# Binder design against an LprI-like domain

The target is a lysozyme inhibitor LprI-like N-terminal domain-containing protein from Erwiniaceae.

Target sequence: MKLTALVLLSLTFPMIGLAAEPGEEIDQQLQACKLHANSTADNAQCYSSAIQQWDDELNKQYQLLLNAQPQSVRQKIIAAQRSWLHYRDSYNAAISAYYQQQQGTVWPLVAAESKLKVIRDKAIDLYKLRVSTDLAAEQE

Starting minibinder: SKLTEADLREILEAVHKLREKGIWPNSYAKKFVKRKGVSARDLLSAAEDFVRDEGLEEYEDDALAIRSFADTQ

Co-folded model of the target and the binder:
Amino acid sequence: MKLTALVLLSLTFPMIGLAAEPGEEIDQQLQACKLHANSTADNAQCYSSAIQQWDDELNKQYQLLLNAQPQSVRQKIIAAQRSWLHYRDSYNAAISAYYQQQQGTVWPLVAAESKLKVIRDKAIDLYKLRVSTDLAAEQE
Amino acid sequence: SKLTEADLREILEAVHKLREKGIWPNSYAKKFVKRKGVSARDLLSAAEDFVRDEGLEEYEDDALAIRSFADTQ
Repeated sequence: MKLTALVLLSLTFPMIGLAAEPGEEIDQQLQACKLHANSTADNAQCYSSAIQQWDDELNKQYQLLLNAQPQSVRQKIIAAQRSWLHYRDSYNAAISAYYQQQQGTVWPLVAAESKLKVIRDKAIDLYKLRVSTDLAAEQE
Repeated sequence: SKLTEADLREILEAVHKLREKGIWPNSYAKKFVKRKGVSARDLLSAAEDFVRDEGLEEYEDDALAIRSFADTQ
């Protein structure tokens, strides 16, 4: 350990790219659904289905994160998730109001994509938080 | 309407309990509307009217969650 500071820095592993992110199959199914969609209504259903699947994935990742935590940490994660749920509901309302100013059938789809991204990003964020301390994820 | 006052109390209380646990209530809401044979929009309209008409300020955030559900169906 002759240059100990450099060795300590080399022991930290980046989280990025070590394990498959959750919901890749959901994203693939959304793209396949859109390729077969023949109308705006078909596309809207594709997004509705993907949002439902990401809702389920979000709750799964949230429960997985909580399962191994002591009560004091669990309470803080629950409090943060409650605040995020309120943010998401308010932001979804804002997204809807924002795009409702536009004329045309594409804008509800743009709104749906924005709402999907909010859920998807949170589910992935909770996964990354949970696995950030998992030595098994560092092995690929 | 197909939604009774008891139905509206049930869904608002269930959404409230789930949100207190940090759980996203949309899966419950989807099963609820299917079970009652109503649309998500019918649920939203009934829930907003019920909360407003009965002055149930403690359920305003739960009604907002129902709106978020209906807007993503």

All structures and binding effects described here are computed, not measured.

## Mutant 1

Lysine in place of the binder's Glu20 scores about level with the starting design, which remains the running best. Either side chain, on helix 1, only grazes the target's Ile78 and Arg82, which may explain why reversing the charge matters so little.

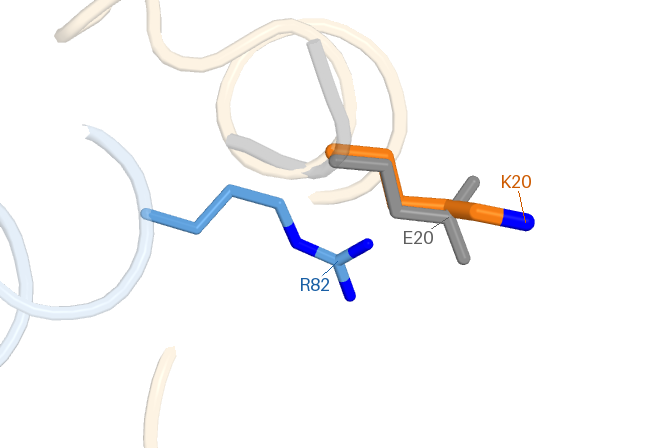
Lysine in place of Glu20 near Arg82, with the old side chain gray, the new one orange and target residues blue. Each close-up shows one of several predicted models, with close polar atoms joined by dashes; a bond that most other predictions lack is treated as absent in the text.

## Mutant 2

Alanine in place of Arg19 is strongly disfavored by the calculation, which finds no reliable binding pose. This helix 1 arginine only brushes the target's Arg82, Leu85, His86 and Asp89. Its charge may complement Asp89, but such light contacts do not explain so large a loss.

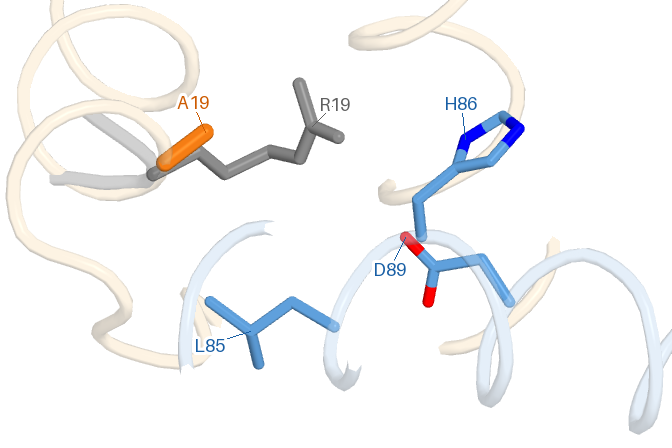
Alanine in place of Arg19, laid onto the earlier pose, with the target's Leu85, His86 and Asp89.

## Mutant 3

Valine in place of Gly22 scores far below the running best and cannot be placed with confidence. The glycine lies in the loop after helix 1, close to the target's Tyr62, Gln81, Arg82 and Leu85. A branched side chain may crowd them, or the loop may need a backbone shape that glycine adopts most easily.

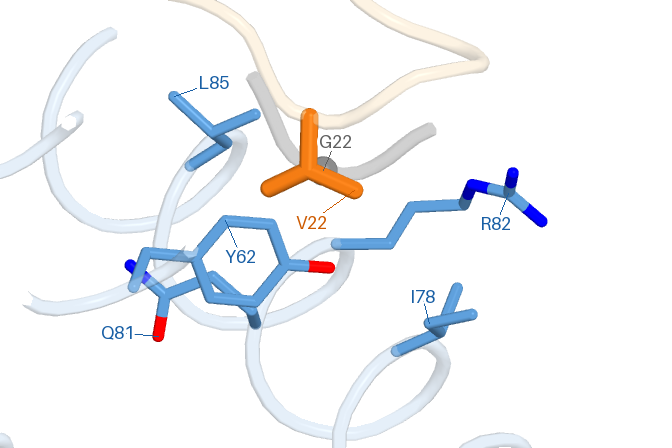
Valine in place of Gly22, with the target's Tyr62, Gln81, Arg82 and Leu85.

## Mutant 4

Methionine in place of Gly22, valine in place of Lys30 and isoleucine in place of Asp71 are together predicted to impair binding severely. No dependable pose emerges. In the running best, Lys30 on helix 2 skims the target's Gln52, and the backbone of Asp71 on helix 4 hydrogen-bonds to the target's Lys115. Losing the glycine could suffice, given mutant 3, but the edits cannot be separated.

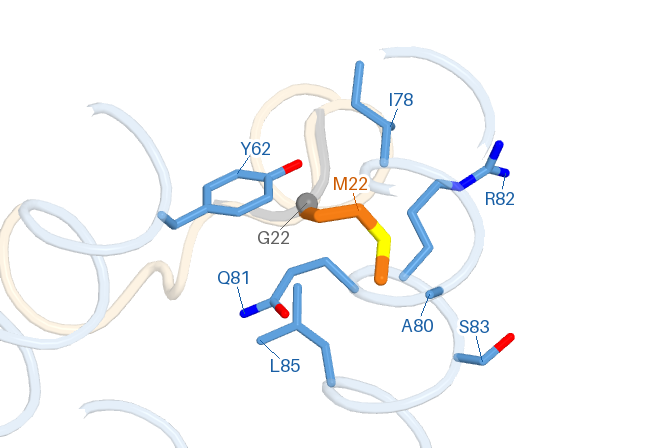
Methionine in place of Gly22, laid onto the earlier pose, with the target's Tyr62, Gln81, Arg82 and Leu85.

## Mutant 5

Tyrosine in place of Asn26, tryptophan in place of Phe69 and asparagine in place of Asp71 are predicted to improve binding, and all three enter the running best.

On helix 2, Asn26 has little contact with the target's Asp55 and Arg88. Tyrosine packs against both, reaches Ile51 and Ile119, and hydrogen-bonds to Asp55 through its backbone. A broad ring suits this mix of hydrophobic and charged side chains, making it a plausible but unproven source of the gain. Neither residue at binder position 69 steadily touches the target, and Asn71 loses the hydrogen bond to Lys115. The binder's Trp24 also loosens its hold on Asp55, Asn59 and Leu85.

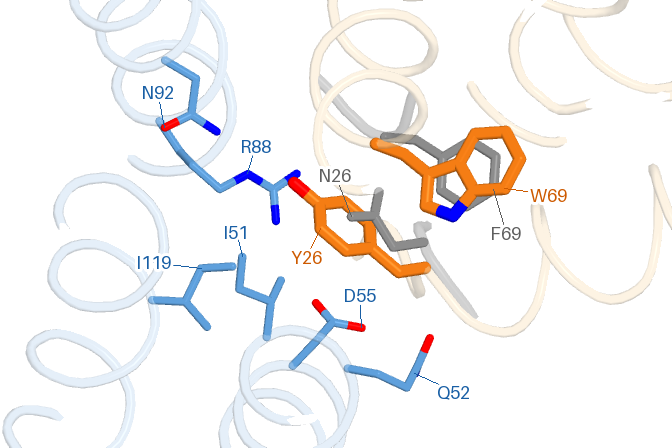
Tyrosine in place of Asn26 and tryptophan in place of Phe69, with the target's Ile51, Asp55, Arg88 and Ile119.

## Mutant 6

With glutamate in place of Asn71, the design scores far above the running best and replaces it. Asparagine only grazes the target's Ser96 and Lys115, whereas glutamate hydrogen-bonds to the serine and forms a salt bridge with the lysine. Its extra reach probably helps it engage both. The binder's Ser68 meanwhile stops packing against Asp89.

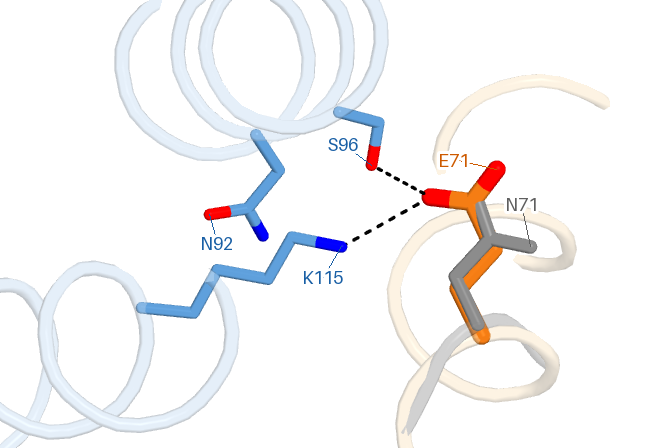
Glutamate in place of Asn71, with the target's Asn92, Ser96 and Lys115.

## Mutant 7

The calculation strongly disfavors leucine in place of Ile23, glutamate in place of Ala65 and asparagine in place of Gln73, and yields no trustworthy pose. In the running best, the loop residue Ile23 rests against the target's Tyr62, Ala65 on helix 4 lies near Asp89, and the terminal Gln73 brushes Ser48. Altered packing at Tyr62 or repulsion from Asp89 could each be responsible.

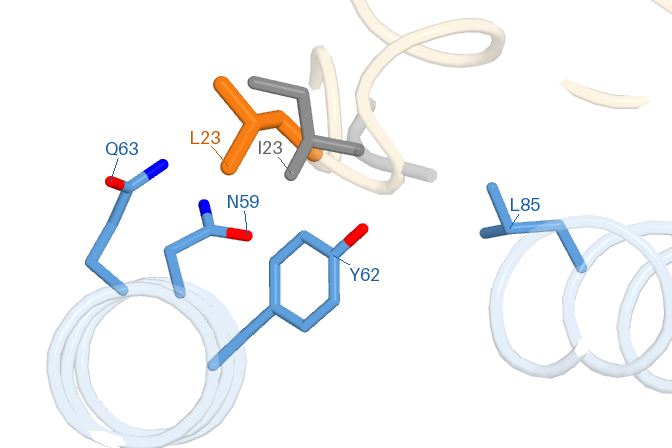
Leucine in place of Ile23, with the target's Asn59, Tyr62, Gln63 and Leu85.

## Mutant 8

Leucine in place of Tyr26 is predicted to impair binding greatly. It keeps the packing and backbone hydrogen bond with the target's Asp55 but loses Ile51, Arg88 and Ile119. The binder's Ser68 regains its packing on Asp89, yet that does not compensate. This single edit suggests that the site needs the ring's reach and flat surface, beyond mere hydrophobicity.

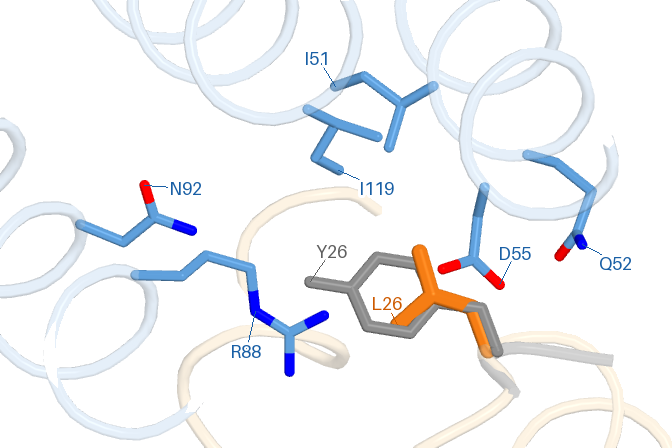
Leucine in place of Tyr26, with the target's Ile51, Asp55, Arg88 and Ile119.

## Mutant 9

Leucine in place of Gly22 scores far below the running best, with no convincing pose. Every side chain tried at this loop position has now had that result, consistent with either tight space beside the target's Tyr62, Gln81 and Leu85 or a need for glycine's backbone freedom.

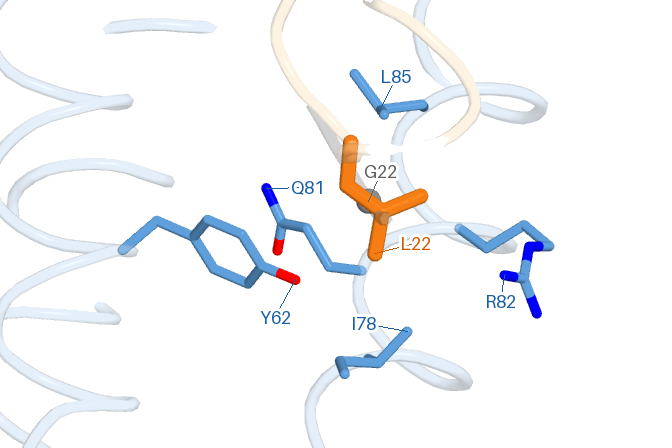
Leucine in place of Gly22, with the target's Tyr62, Ile78, Gln81, Arg82 and Leu85.

## Mutant 10

Glutamine in place of Arg19, alanine in place of Glu71 and aspartate in place of Thr72 are heavily disfavored by the calculation. Alanine gives up the bonds to the target's Ser96 and Lys115. Gln19 packs against Leu85, while Asp72 keeps threonine's backbone hydrogen bond to Ser48 but brings a charge against hydrophobic Ile51. The binder's Ile23 also shifts from Tyr62 to Asn59. Any of the three edits could contribute.

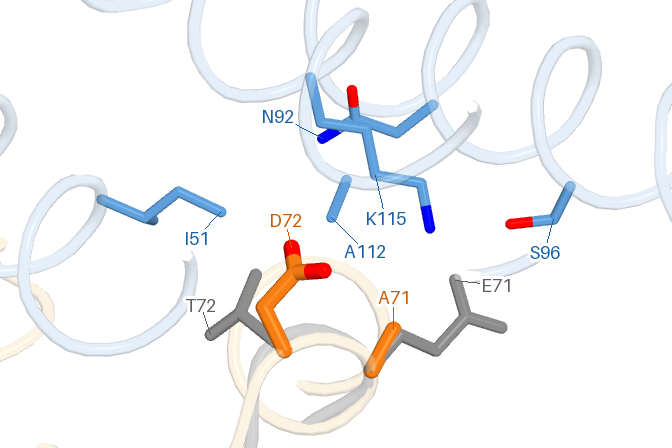
Aspartate in place of Thr72 and alanine in place of Glu71, with the target's Ile51, Ser96 and Lys115.

## Mutant 11

Glycine in place of Trp24, lysine in place of Glu71 and arginine in place of Gln73 leave predicted binding about unchanged, so none is kept. The loop tryptophan only skims the target's Asp55, Leu85 and Arg88, and with glycine the backbone hydrogen-bonds to Asn59. Lys71 loses the bonds to Ser96 and Lys115, while Arg73 hydrogen-bonds to Ser48. The binder's Tyr26 trades Ile119 and its backbone bond to Asp55 for a hydrogen bond to Asn92. Gains and losses may cancel.

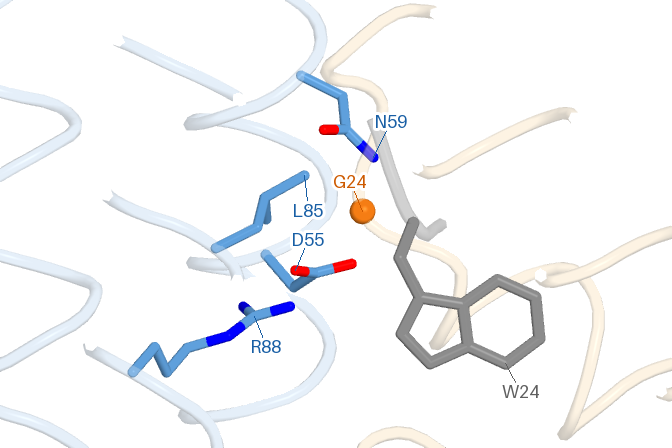
Glycine in place of Trp24, with the target's Asp55, Asn59, Leu85 and Arg88.

## Mutant 12

Serine in place of Trp24 is favored by the calculation and is carried into the running best. Where the bulky ring makes only glancing contact, serine hydrogen-bonds to the target's Asp55 and Arg88, and its backbone bonds to Asn59. A small hydroxyl, able to donate and accept hydrogen bonds, seems well matched to this charged pair.

On helix 2, the binder's Ser27 gains hydrogen bonds to Gln52 and Asp56, and Tyr26 shifts toward Asn92 as in mutant 11. Removing the bulk may let this segment settle differently.

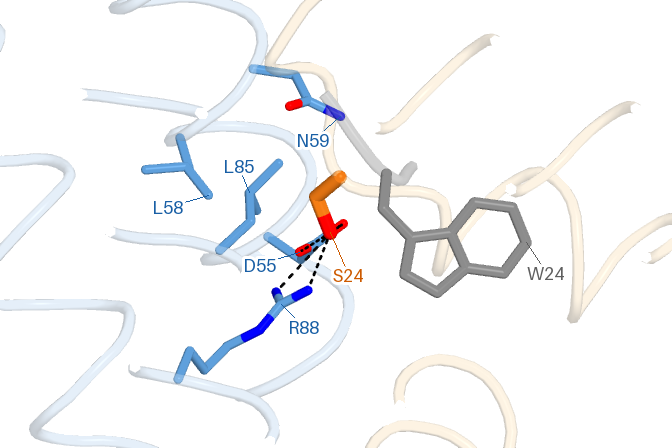
Serine in place of Trp24, with the target's Asp55, Asn59, Leu85 and Arg88.

## Mutant 13

Tryptophan in place of Ser24, asparagine in place of Tyr26 and phenylalanine in place of Tyr59 score far below the running best. Tryptophan packs against the target's Asp55, Leu85 and Arg88 but lacks serine's hydrogen bonds, and Asn26 retains only Asp55. The binder's Ile23 and Ser27 lose contacts too. Binder position 59, in a loop, has no steady target contact either way. The two reversions are the likely causes, in line with mutants 8 and 12.

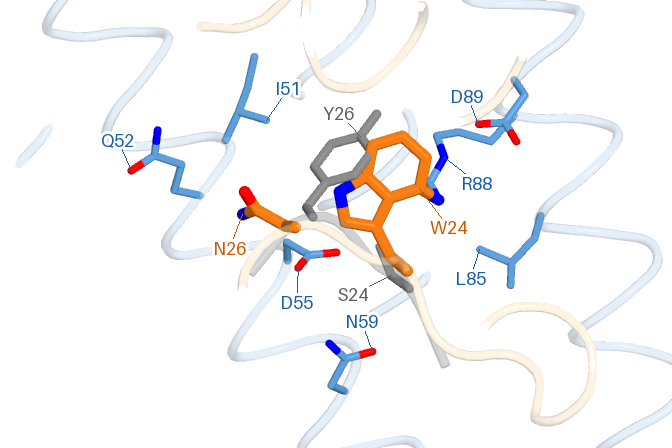
Tryptophan in place of Ser24 and asparagine in place of Tyr26, with the target's Ile51, Asp55, Asn59 and Arg88.

## Mutant 14

Tyrosine in place of Leu64 makes no clear difference to predicted binding, and leucine stays. On helix 4, leucine packs against the target's Asp89, and tyrosine extends to Ser90 and Ala93. The binder's Ser27, however, loses its hydrogen bonds to Gln52 and Asp56, possibly offsetting the added packing.

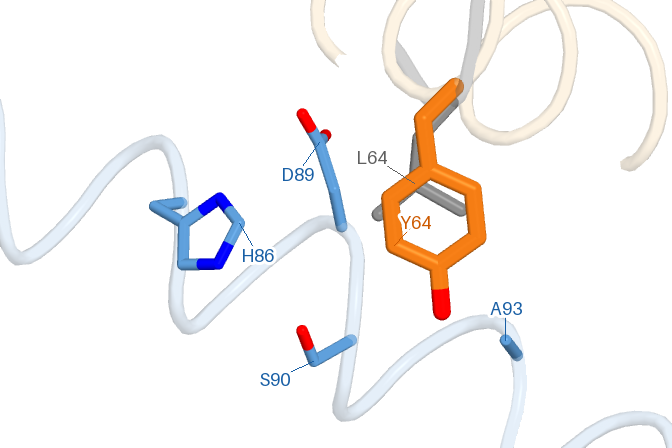
Tyrosine in place of Leu64, with the target's Asp89, Ser90 and Ala93.

## Mutant 15

Phenylalanine in place of Glu71 scores roughly even with the running best and is not adopted. The ring only brushes the target's Ser96, Gln100 and Lys115, so the hydrogen bond and salt bridge vanish at little predicted cost. The contacts do not explain this, and it cautions against crediting the gain in mutant 6 to charge alone.

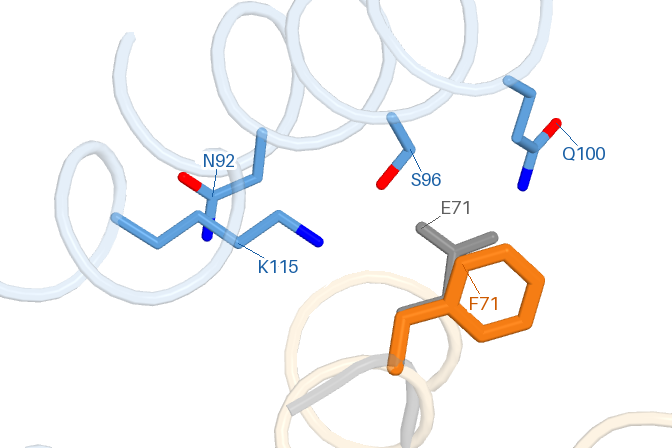
Phenylalanine in place of Glu71, with the target's Ser96, Gln100 and Lys115.

## Mutant 16

The calculation is essentially indifferent to alanine in place of Thr72, and threonine is retained. At this end of helix 4, both residues pack against the target's Ile51 and hydrogen-bond to Ser48 through the backbone. Threonine's hydroxyl therefore seems dispensable.

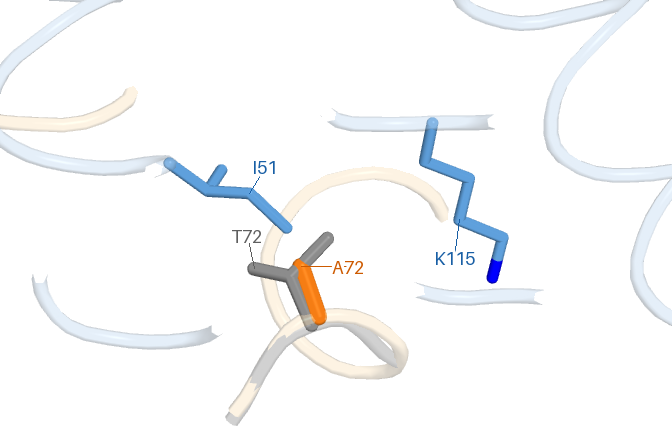
Alanine in place of Thr72, with the target's Ile51 and Lys115.

## What the predictions favor

The best design overall is mutant 12, which scores far above the start and has a confidently modelled interface. It carries serine in place of Trp24, tyrosine in place of Asn26, tryptophan in place of Phe69 and glutamate in place of Asp71.

Final sequence: SKLTEADLREILEAVHKLREKGISPYSYAKKFVKRKGVSARDLLSAAEDFVRDEGLEEYEDDALAIRSWAETQ

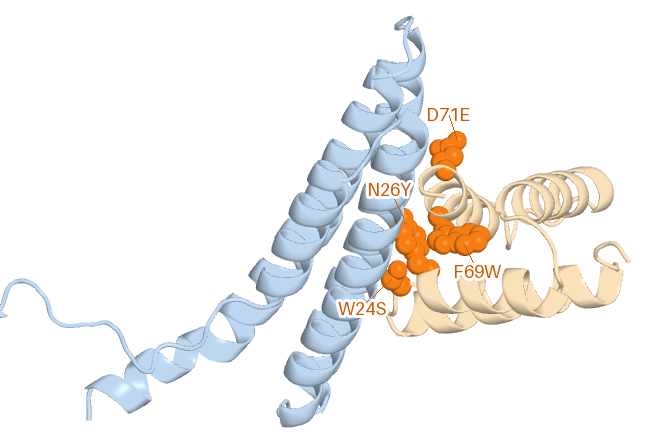
The final complex, with the target pale blue, the binder pale orange and side chains that differ from the start as orange spheres.

The predictions favor a binder that engages the target's Asp55 and Arg88 with a small hydroxyl at position 24 and a tyrosine at position 26, whose ring also reaches Ile51 and Asn92. At binder position 71, glutamate facing Ser96 and Lys115 is much preferred to asparagine, although phenylalanine does about as well in the one setting tried.

Supporting contacts run from the binder's Lys21 backbone and Ile23 to Tyr62, from Ser27 to Gln52 and Asp56, and from Ser68 to Asp89 and Asn92. Binder positions 20, 64 and 72 tolerate lysine, tyrosine and alanine, respectively, and the value of Trp69 is never isolated.

The calculation argues against replacing the binder's Gly22 with a bulky residue, trimming Arg19 to alanine, restoring tryptophan at position 24, or exchanging the ring at position 26 for a shorter side chain.